# Shaping a nanobody against DNA polymerase III subunit beta

The target is a TACK group sequence annotated as DNA polymerase III subunit beta, possibly a single domain of it: MSENSSVLDKLQVPIEVKKALRAFLTRVGEVLGRDVEIYLFGSFARGDWLKDSDLDLIVVSTKFRGLDLGKRYALVRNLLSFRVSVEMLLYTPEEFEEARKRSIVLKDAEEYWVKLR

The starting binder is a nanobody of 124 residues: QVQLVESGGGLVQAGGSLRLSCAASGFTVSRYNMAWFRRAPGKEREFVAAIRRSGGLTYYTDSVKGRFTISRDHAKNTVSLQMNSLRPEDTAVYYCARAVGPDFTESESSFEYWGQGTRVTVSA

Structure prediction before any mutation:
């Protein structure tokens, strides 16, 4: 967490977004375990965000195995505050590796994403 | 019931411009990832452009980057494709599509609802 805390501290984003990310990174580890990976993409990762921009996250967890998308969202949807609009892409590690090869969203995001955990 | 209706196709000279429109009913366009595909004569349908529901991020196939712009209008519930600097190679039937989920590939299988298409012909 200390290395990831340094990455988070260096992000040029609004303080509310940074606070929400810090709380999320702690809470998601409690729900999904220590092996969870979190990537920030979209405008906050690019640095071209606007005041009302969504927070775009990729969450990779072994705890998603066997769960449909609705159940995956149910595990994590309330870990971010209502004050921050968020969009999450939720993968198992196996799905993530396949998505990196085929997803338009991930192939673009990988050029600039920021690994937060 | 979900419907997508494209319009704005036609005949245009190379170098010209056209604006395609996709009117959606039965759902709100900004809540879904939306895309344009095209099918040239004798070819398979291919990805052209997409707009992501979150943040309105846009994606383009390489051959149209810098010339085409995808956008959406929440009030009119439409998705549009502004096509500039048109080339004969852009001749195709253009289709509007709605994605199945929050992620998508360039494959048609990432999309579940399709319009009937609008024909664009670019003359030399």
């Amino acid at each position: 967490m200390s290395e990831n805390s340094s990455v988070l501290d260096k992000l040029q984003v609004p303080i509310e977004v940074k606070k929400a990310l810090r709380a999320f990174l702690t809470r998601v580890g409690e729900v999904l375990g220590r092996d969870v990976e979190i990537y920030l993409f979209g405008s906050f990762a690019r640095g071209d965000w606007l005041k009302d921009s969504d927070l775009d996250l990729i969450v990779v967890s072994t705890k998603f195995r066997g769960l449909d998308l609705g159940k995956r969202y149910a595990l994590v949807r309330n870990l971010l505050s209502f004050r921050v609009s968020v969009e999450m892409l939720l993968y198992t590690p196996e799905e993530f590796e396949e998505a990196r090869k085929r997803s338009i969203v991930l192939k673009d995001a990988e050029e600039y994403w920021v690994k937060l955990r | 019931q979900v419907q997508l209706v494209e319009s704005g196709g036609g005949l245009v000279q190379a170098g010209g411009s056209l604006r395609l429109s996709c009117a959606a009913s039965g759902f709100t366009v900004s809540r879904y990832n939306m895309a344009w595909f095209r099918r040239a004569p004798g070819k398979e349908r291919e990805f052209v452009a997409a707009i992501r529901r979150s943040g309105g991020l846009t994606y383009y196939t390489d051959s149209v980057k810098g010339r085409f712009t995808i956008s959406r209008d929440h009030a009119k519930n439409t998705v549009s494709l502004q096509m500039n600097s048109l080339r004969p190679e852009d001749t195709a039937v253009y289709y509007c599509a709605r994605a199945v989920g929050p992620d998508f590939t360039e494959s048609e299988s990432s999309f579940e609802y399709w319009g009937q298409g609008t024909r664009v012909t670019v003359s030399a």

The target site includes an acidic patch (Asp54, Asp56, Glu87), hydrophobic side chains (Leu89, Ile104, Val105) and the hydroxyl groups of Tyr91 and Ser103. The nanobody meets it mainly through its CDR2 and CDR3 loops. Numbering runs sequentially along each chain and follows no antibody scheme.

Every structure and outcome here is a computational prediction, untested by experiment. Each candidate is built on and compared with the best design so far, called the template.

## The CDR2 and CDR3 loops

Q: Suppose the binder takes histidine in place of Gly55 in CDR2 and asparagine in place of Asp103 in CDR3. Is that an upgrade?

A: No, a large predicted downgrade. In the template, Gly55 has no steady partner, while Asp103 hydrogen-bonds to target Tyr91 and Ser103. The candidate cannot be placed reliably on the target. Neutral asparagine may accept those bonds less well, but either change could be responsible.

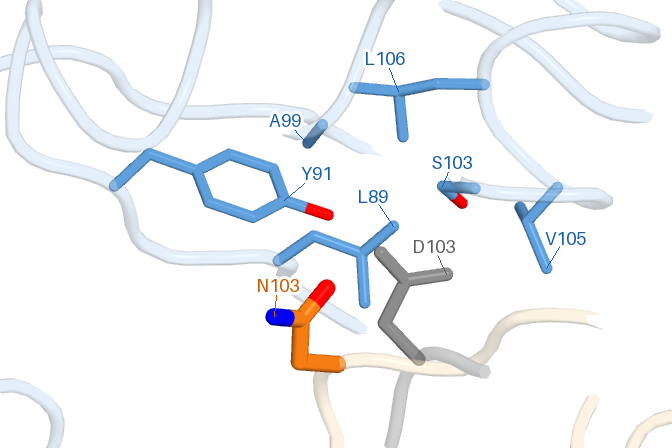
Asparagine (orange) in place of binder Asp103 (gray), overlaid on the template's pose, with target residues including Tyr91 and Ser103 in blue. Each close-up shows one of several predicted models, with close polar atoms joined by dashes; only those that persist from model to model count as bonds in the text.

Q: Were CDR2 to carry serine in place of Arg53, how would the binder fare?

A: Likely on par with the template, which stays. Arginine forms a salt bridge with target Glu87, whereas serine only grazes it, so the bridge seems dispensable.

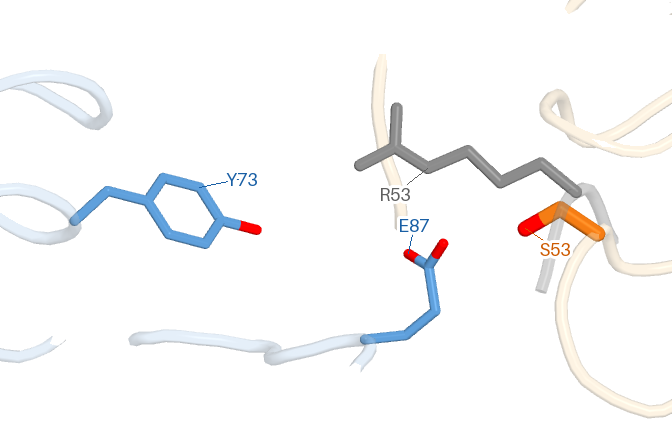
Serine in place of binder Arg53, with target Tyr73 and Glu87.

Q: Does a candidate with tryptophan in place of Phe104 in CDR3 outperform the template?

A: No, it is predicted to underperform. Both residues rest against target Ile104 and Val105 and bond backbone to backbone with Ile104. Tryptophan adds a backbone hydrogen bond to target Ser103, and binder Arg52 gains a salt bridge with target Glu87. These extra contacts leave the decline unexplained.

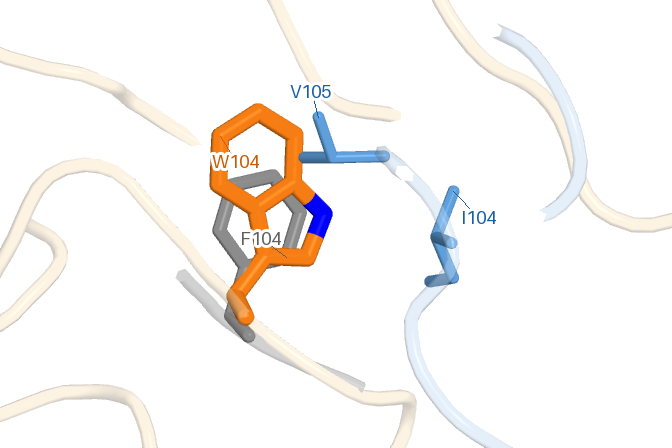
Tryptophan in place of binder Phe104, with target Ile104 and Val105.

Q: In CDR3, does valine in place of Pro102, with leucine in place of Asp103, favour binding or disfavour it?

A: The pair is predicted to disfavour it. The template's proline lies against target Leu89, but the candidate's position is uncertain. Leucine's side chain cannot make aspartate's hydrogen bonds, and losing proline may loosen the loop.

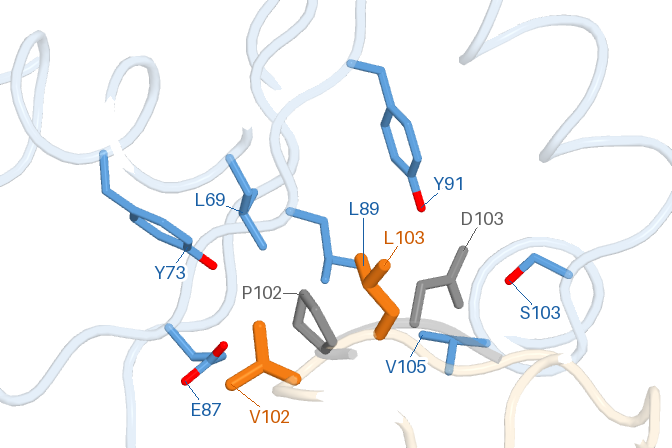
Valine and leucine in place of binder Pro102 and Asp103, overlaid on the template's pose, with target Leu89, Tyr91 and Ser103.

Q: Suppose CDR3 takes aspartate in place of Glu106. Is that an upgrade?

A: Yes, a predicted upgrade, and this candidate becomes the template. Glutamate presses against target Ile104, while the shorter aspartate hardly reaches it. Drawing a charge back from a hydrophobic surface may help, though the contacts do not settle the reason.

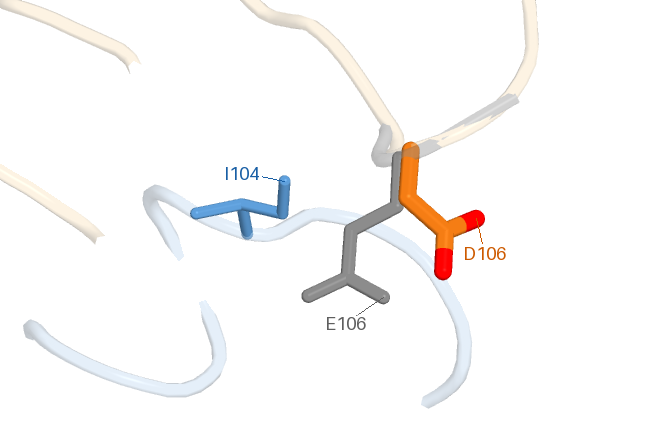
Aspartate in place of binder Glu106, with target Ile104.

Q: Were this new template to carry serine in place of Arg53, how would it fare?

A: Likely about the same, so arginine stays. The salt bridge to target Glu87 disappears and serine finds no lasting partner, while binder Asp106 settles against target Ile104. Again the bridge appears to add little.

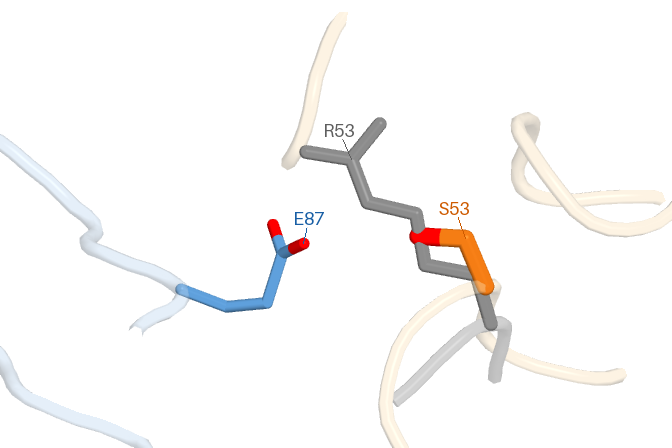
Serine in place of binder Arg53, with target Glu87.

Q: Does a candidate with tryptophan in place of both Arg53 and Asp103 outperform the template?

A: No, it is predicted to fall far short. No dependable binding arrangement emerges. Bulky rings replace the charged partners of target Glu87, Tyr91 and Ser103. Since binder position 53 tolerates serine, suspicion falls on position 103, but tryptophan could crowd either spot.

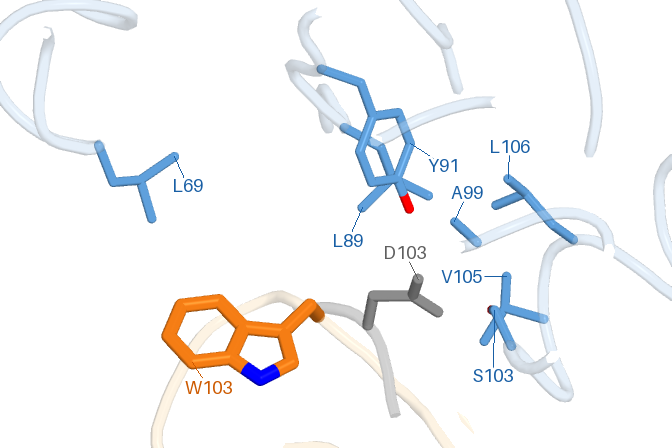
Tryptophan in place of binder Asp103, overlaid on the template's pose, with target Leu89, Tyr91 and Ser103.

## Around target Ile104 and Val105

Q: Does tryptophan in place of Tyr59 in CDR2 favour binding or disfavour it?

A: It disfavours binding in the prediction. Tyrosine lies across target Ile104, Val105 and Asp108. Tryptophan keeps the hydrophobic partners but loses Asp108, and binder Arg52 loses touch with target Val105. The larger ring may disturb the fit around it.

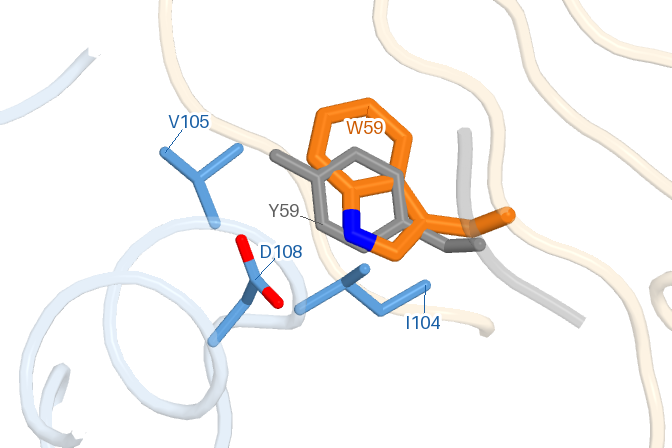
Tryptophan in place of binder Tyr59, with target Ile104, Val105 and Asp108.

Q: Suppose the binder takes leucine in place of Tyr59. Is that an upgrade?

A: No, a steep predicted downgrade. Tyrosine's packing gives way to a complex too uncertain to interpret. Hydrophobicity alone seems insufficient here, and the flat ring, its hydroxyl or both may matter.

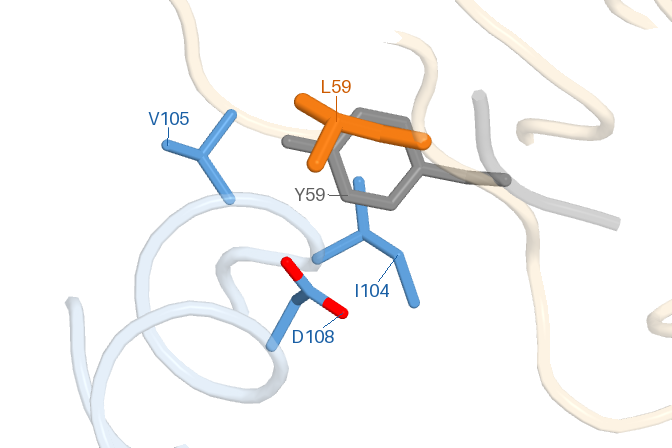
Leucine in place of binder Tyr59, with target Ile104, Val105 and Asp108.

Q: Were CDR3 to carry glycine in place of Asp103 and glutamate in place of Asp106, how would the binder fare?

A: Likely far worse than the template, with no clear placement on the target. Glycine removes the side chain that bonds to target Tyr91 and Ser103, and glutamate reverses the earlier gain beside target Ile104. Both may contribute.

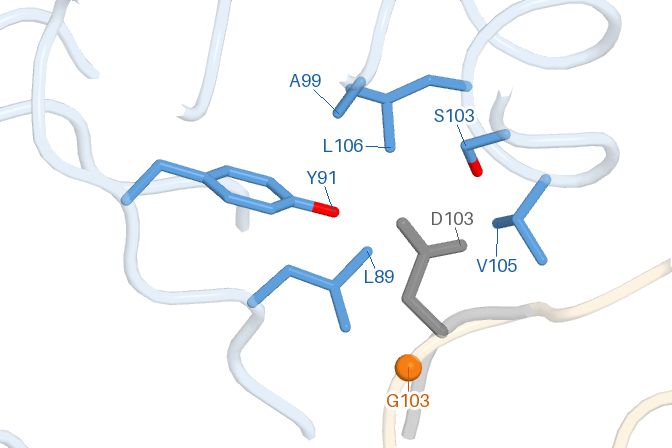
Glycine in place of binder Asp103, overlaid on the template's pose, with target Tyr91 and Ser103.

Q: Does a candidate with methionine in place of Tyr59 and leucine in place of Pro102 outperform the template?

A: No, it is expected to underperform by a wide margin. In the template, tyrosine covers target Ile104, Val105 and Asp108, and proline meets target Leu69 and Leu89. The candidate has no trustworthy pose, perhaps because flexible chains replace rigid rings in both loops.

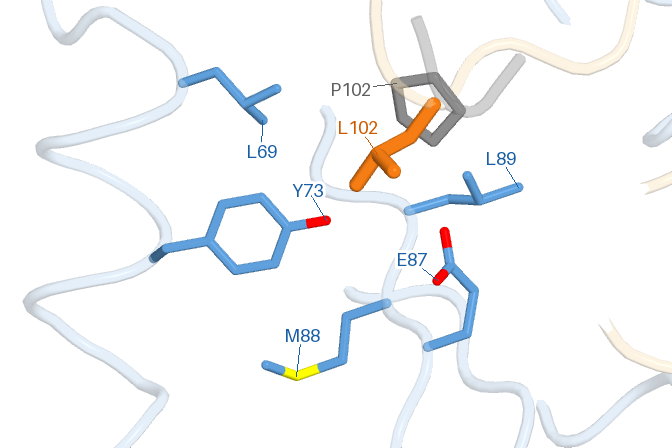
Leucine in place of binder Pro102, overlaid on the template's pose, with target Leu69 and Leu89.

Q: Does histidine in place of binder Phe104 favour binding or disfavour it?

A: It strongly disfavours predicted binding. The new contacts cannot be read reliably, but a smaller, more polar ring plausibly suits target Ile104 and Val105 poorly. With tryptophan also falling behind, phenylalanine seems to balance size and hydrophobicity.

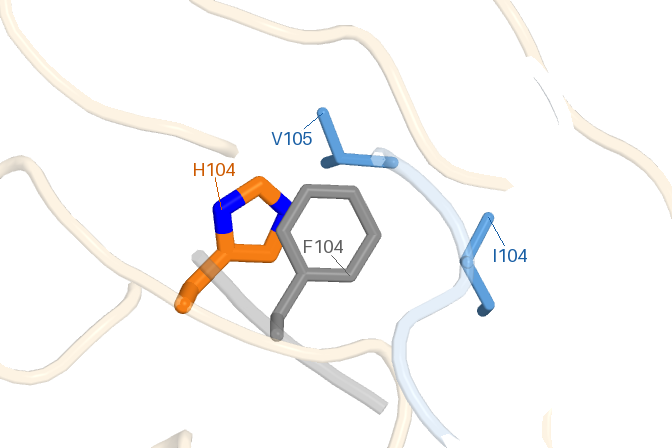
Histidine in place of binder Phe104, with target Ile104 and Val105.

Q: Suppose CDR3 takes aspartate in place of Thr105. Is that an upgrade?

A: No, the prediction is more of a wash, and the template stands. Either residue leans against target Arg102. Although aspartate brings an opposite charge, no salt bridge appears.

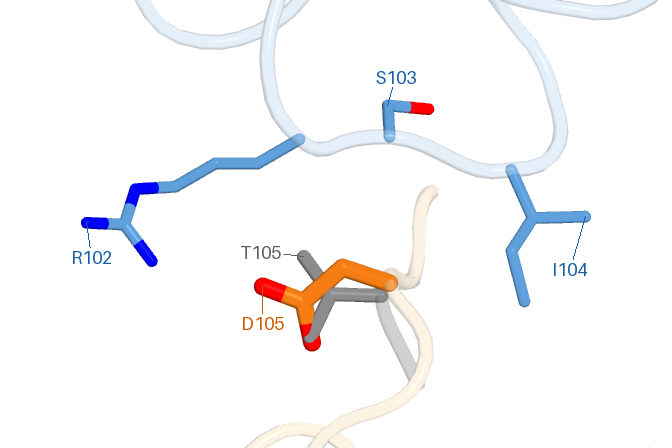
Aspartate in place of binder Thr105, with target Arg102, Ser103 and Ile104.

## The acidic patch and the wider site

Q: Were the binder to carry tyrosine in place of both Arg53 and Asp103, how would it fare?

A: Likely much worse than the template. The model finds no convincing way to seat it. Tyrosine cannot form a salt bridge with target Glu87 and may be too large beside target Tyr91 and Ser103, but the effects cannot be separated.

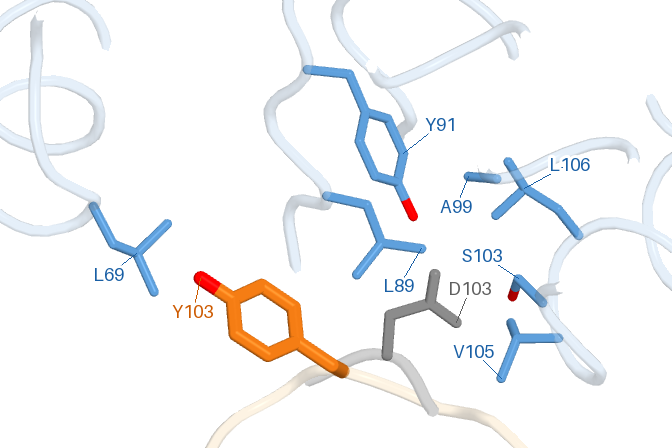
Tyrosine in place of binder Asp103, overlaid on the template's pose, with target Leu89, Tyr91 and Ser103.

Q: Does a candidate with lysine in place of Arg53 and threonine in place of Ser54, both in CDR2, outperform the template?

A: No, it underperforms in the prediction. Lysine preserves the salt bridge with target Glu87. Serine hydrogen-bonds to target Asp54 and Asp56, whereas threonine bonds to Asp56 and merely touches Asp54. The lost bond is a plausible cause, though neither change is tested alone.

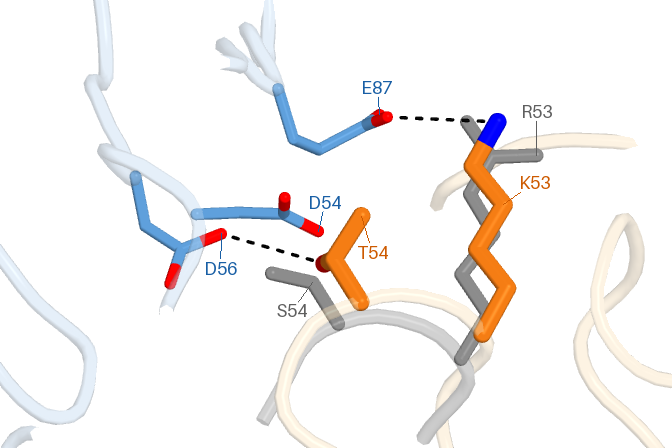
Lysine and threonine in place of binder Arg53 and Ser54, with target Asp54, Asp56 and Glu87.

Q: Does phenylalanine in place of Leu57 in CDR2, with aspartate in place of Thr105 in CDR3, favour binding or disfavour it?

A: The pair is predicted to favour it, and both changes are kept. Leucine contacts target Arg46, while phenylalanine also spreads over target Gly42 and Ser43. Binder Arg53 adds packing against target Glu87, and position 105 still meets target Arg102. Because that aspartate alone makes little difference, the broader ring probably supplies the gain, although the changes could cooperate.

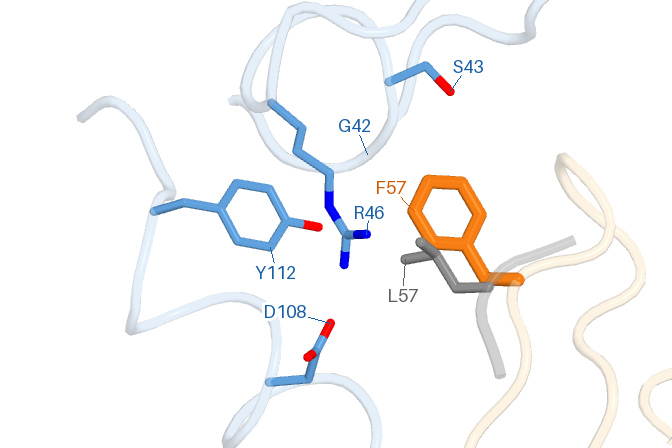
Phenylalanine in place of binder Leu57, with target Gly42, Ser43 and Arg46.

## The whole interface

The best design overall carries Phe57, Asp105 and Asp106: QVQLVESGGGLVQAGGSLRLSCAASGFTVSRYNMAWFRRAPGKEREFVAAIRRSGGFTYYTDSVKGRFTISRDHAKNTVSLQMNSLRPEDTAVYYCARAVGPDFDDSESSFEYWGQGTRVTVSA

It is predicted to bind far better than the start, with moderate confidence in the modelled interface.

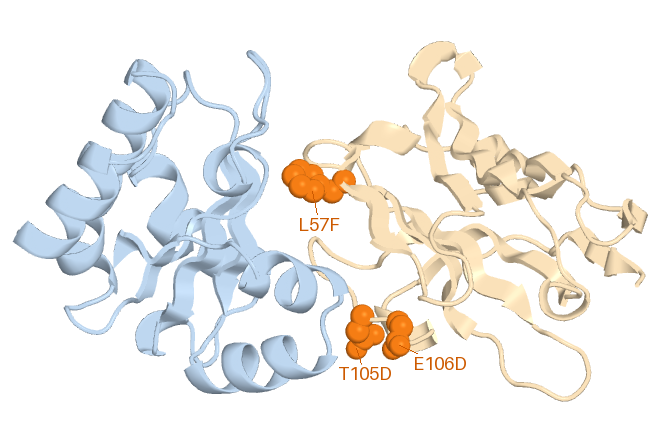
The final complex, with the target pale blue, the binder pale orange and side chains that differ from the start as orange spheres.

The predictions favour a binder that covers target Ile104 and Val105 with aromatic rings of a particular size, Tyr59 and Phe104, alongside framework Phe47. They also favour Phe57 against target Gly42, Ser43 and Arg46, at least when paired with Asp105, and aspartate over glutamate at binder position 106.

For polar contacts, the favoured designs keep binder Arg52 and the small hydroxyl side chain of Ser54 at the acidic patch. They also keep binder Asp103, next to the rigid Pro102, facing target Tyr91 and Ser103. This evidence is less direct, since Arg52 is never varied and Ser54, Pro102 and Asp103 change only in paired substitutions.

The binder appears to tolerate serine at 53 and either threonine or aspartate at 105. The predictions argue against tryptophan at 59 or 104, leucine at 59, histidine at 104, and every tested combination that gives up Ser54, Pro102 or Asp103.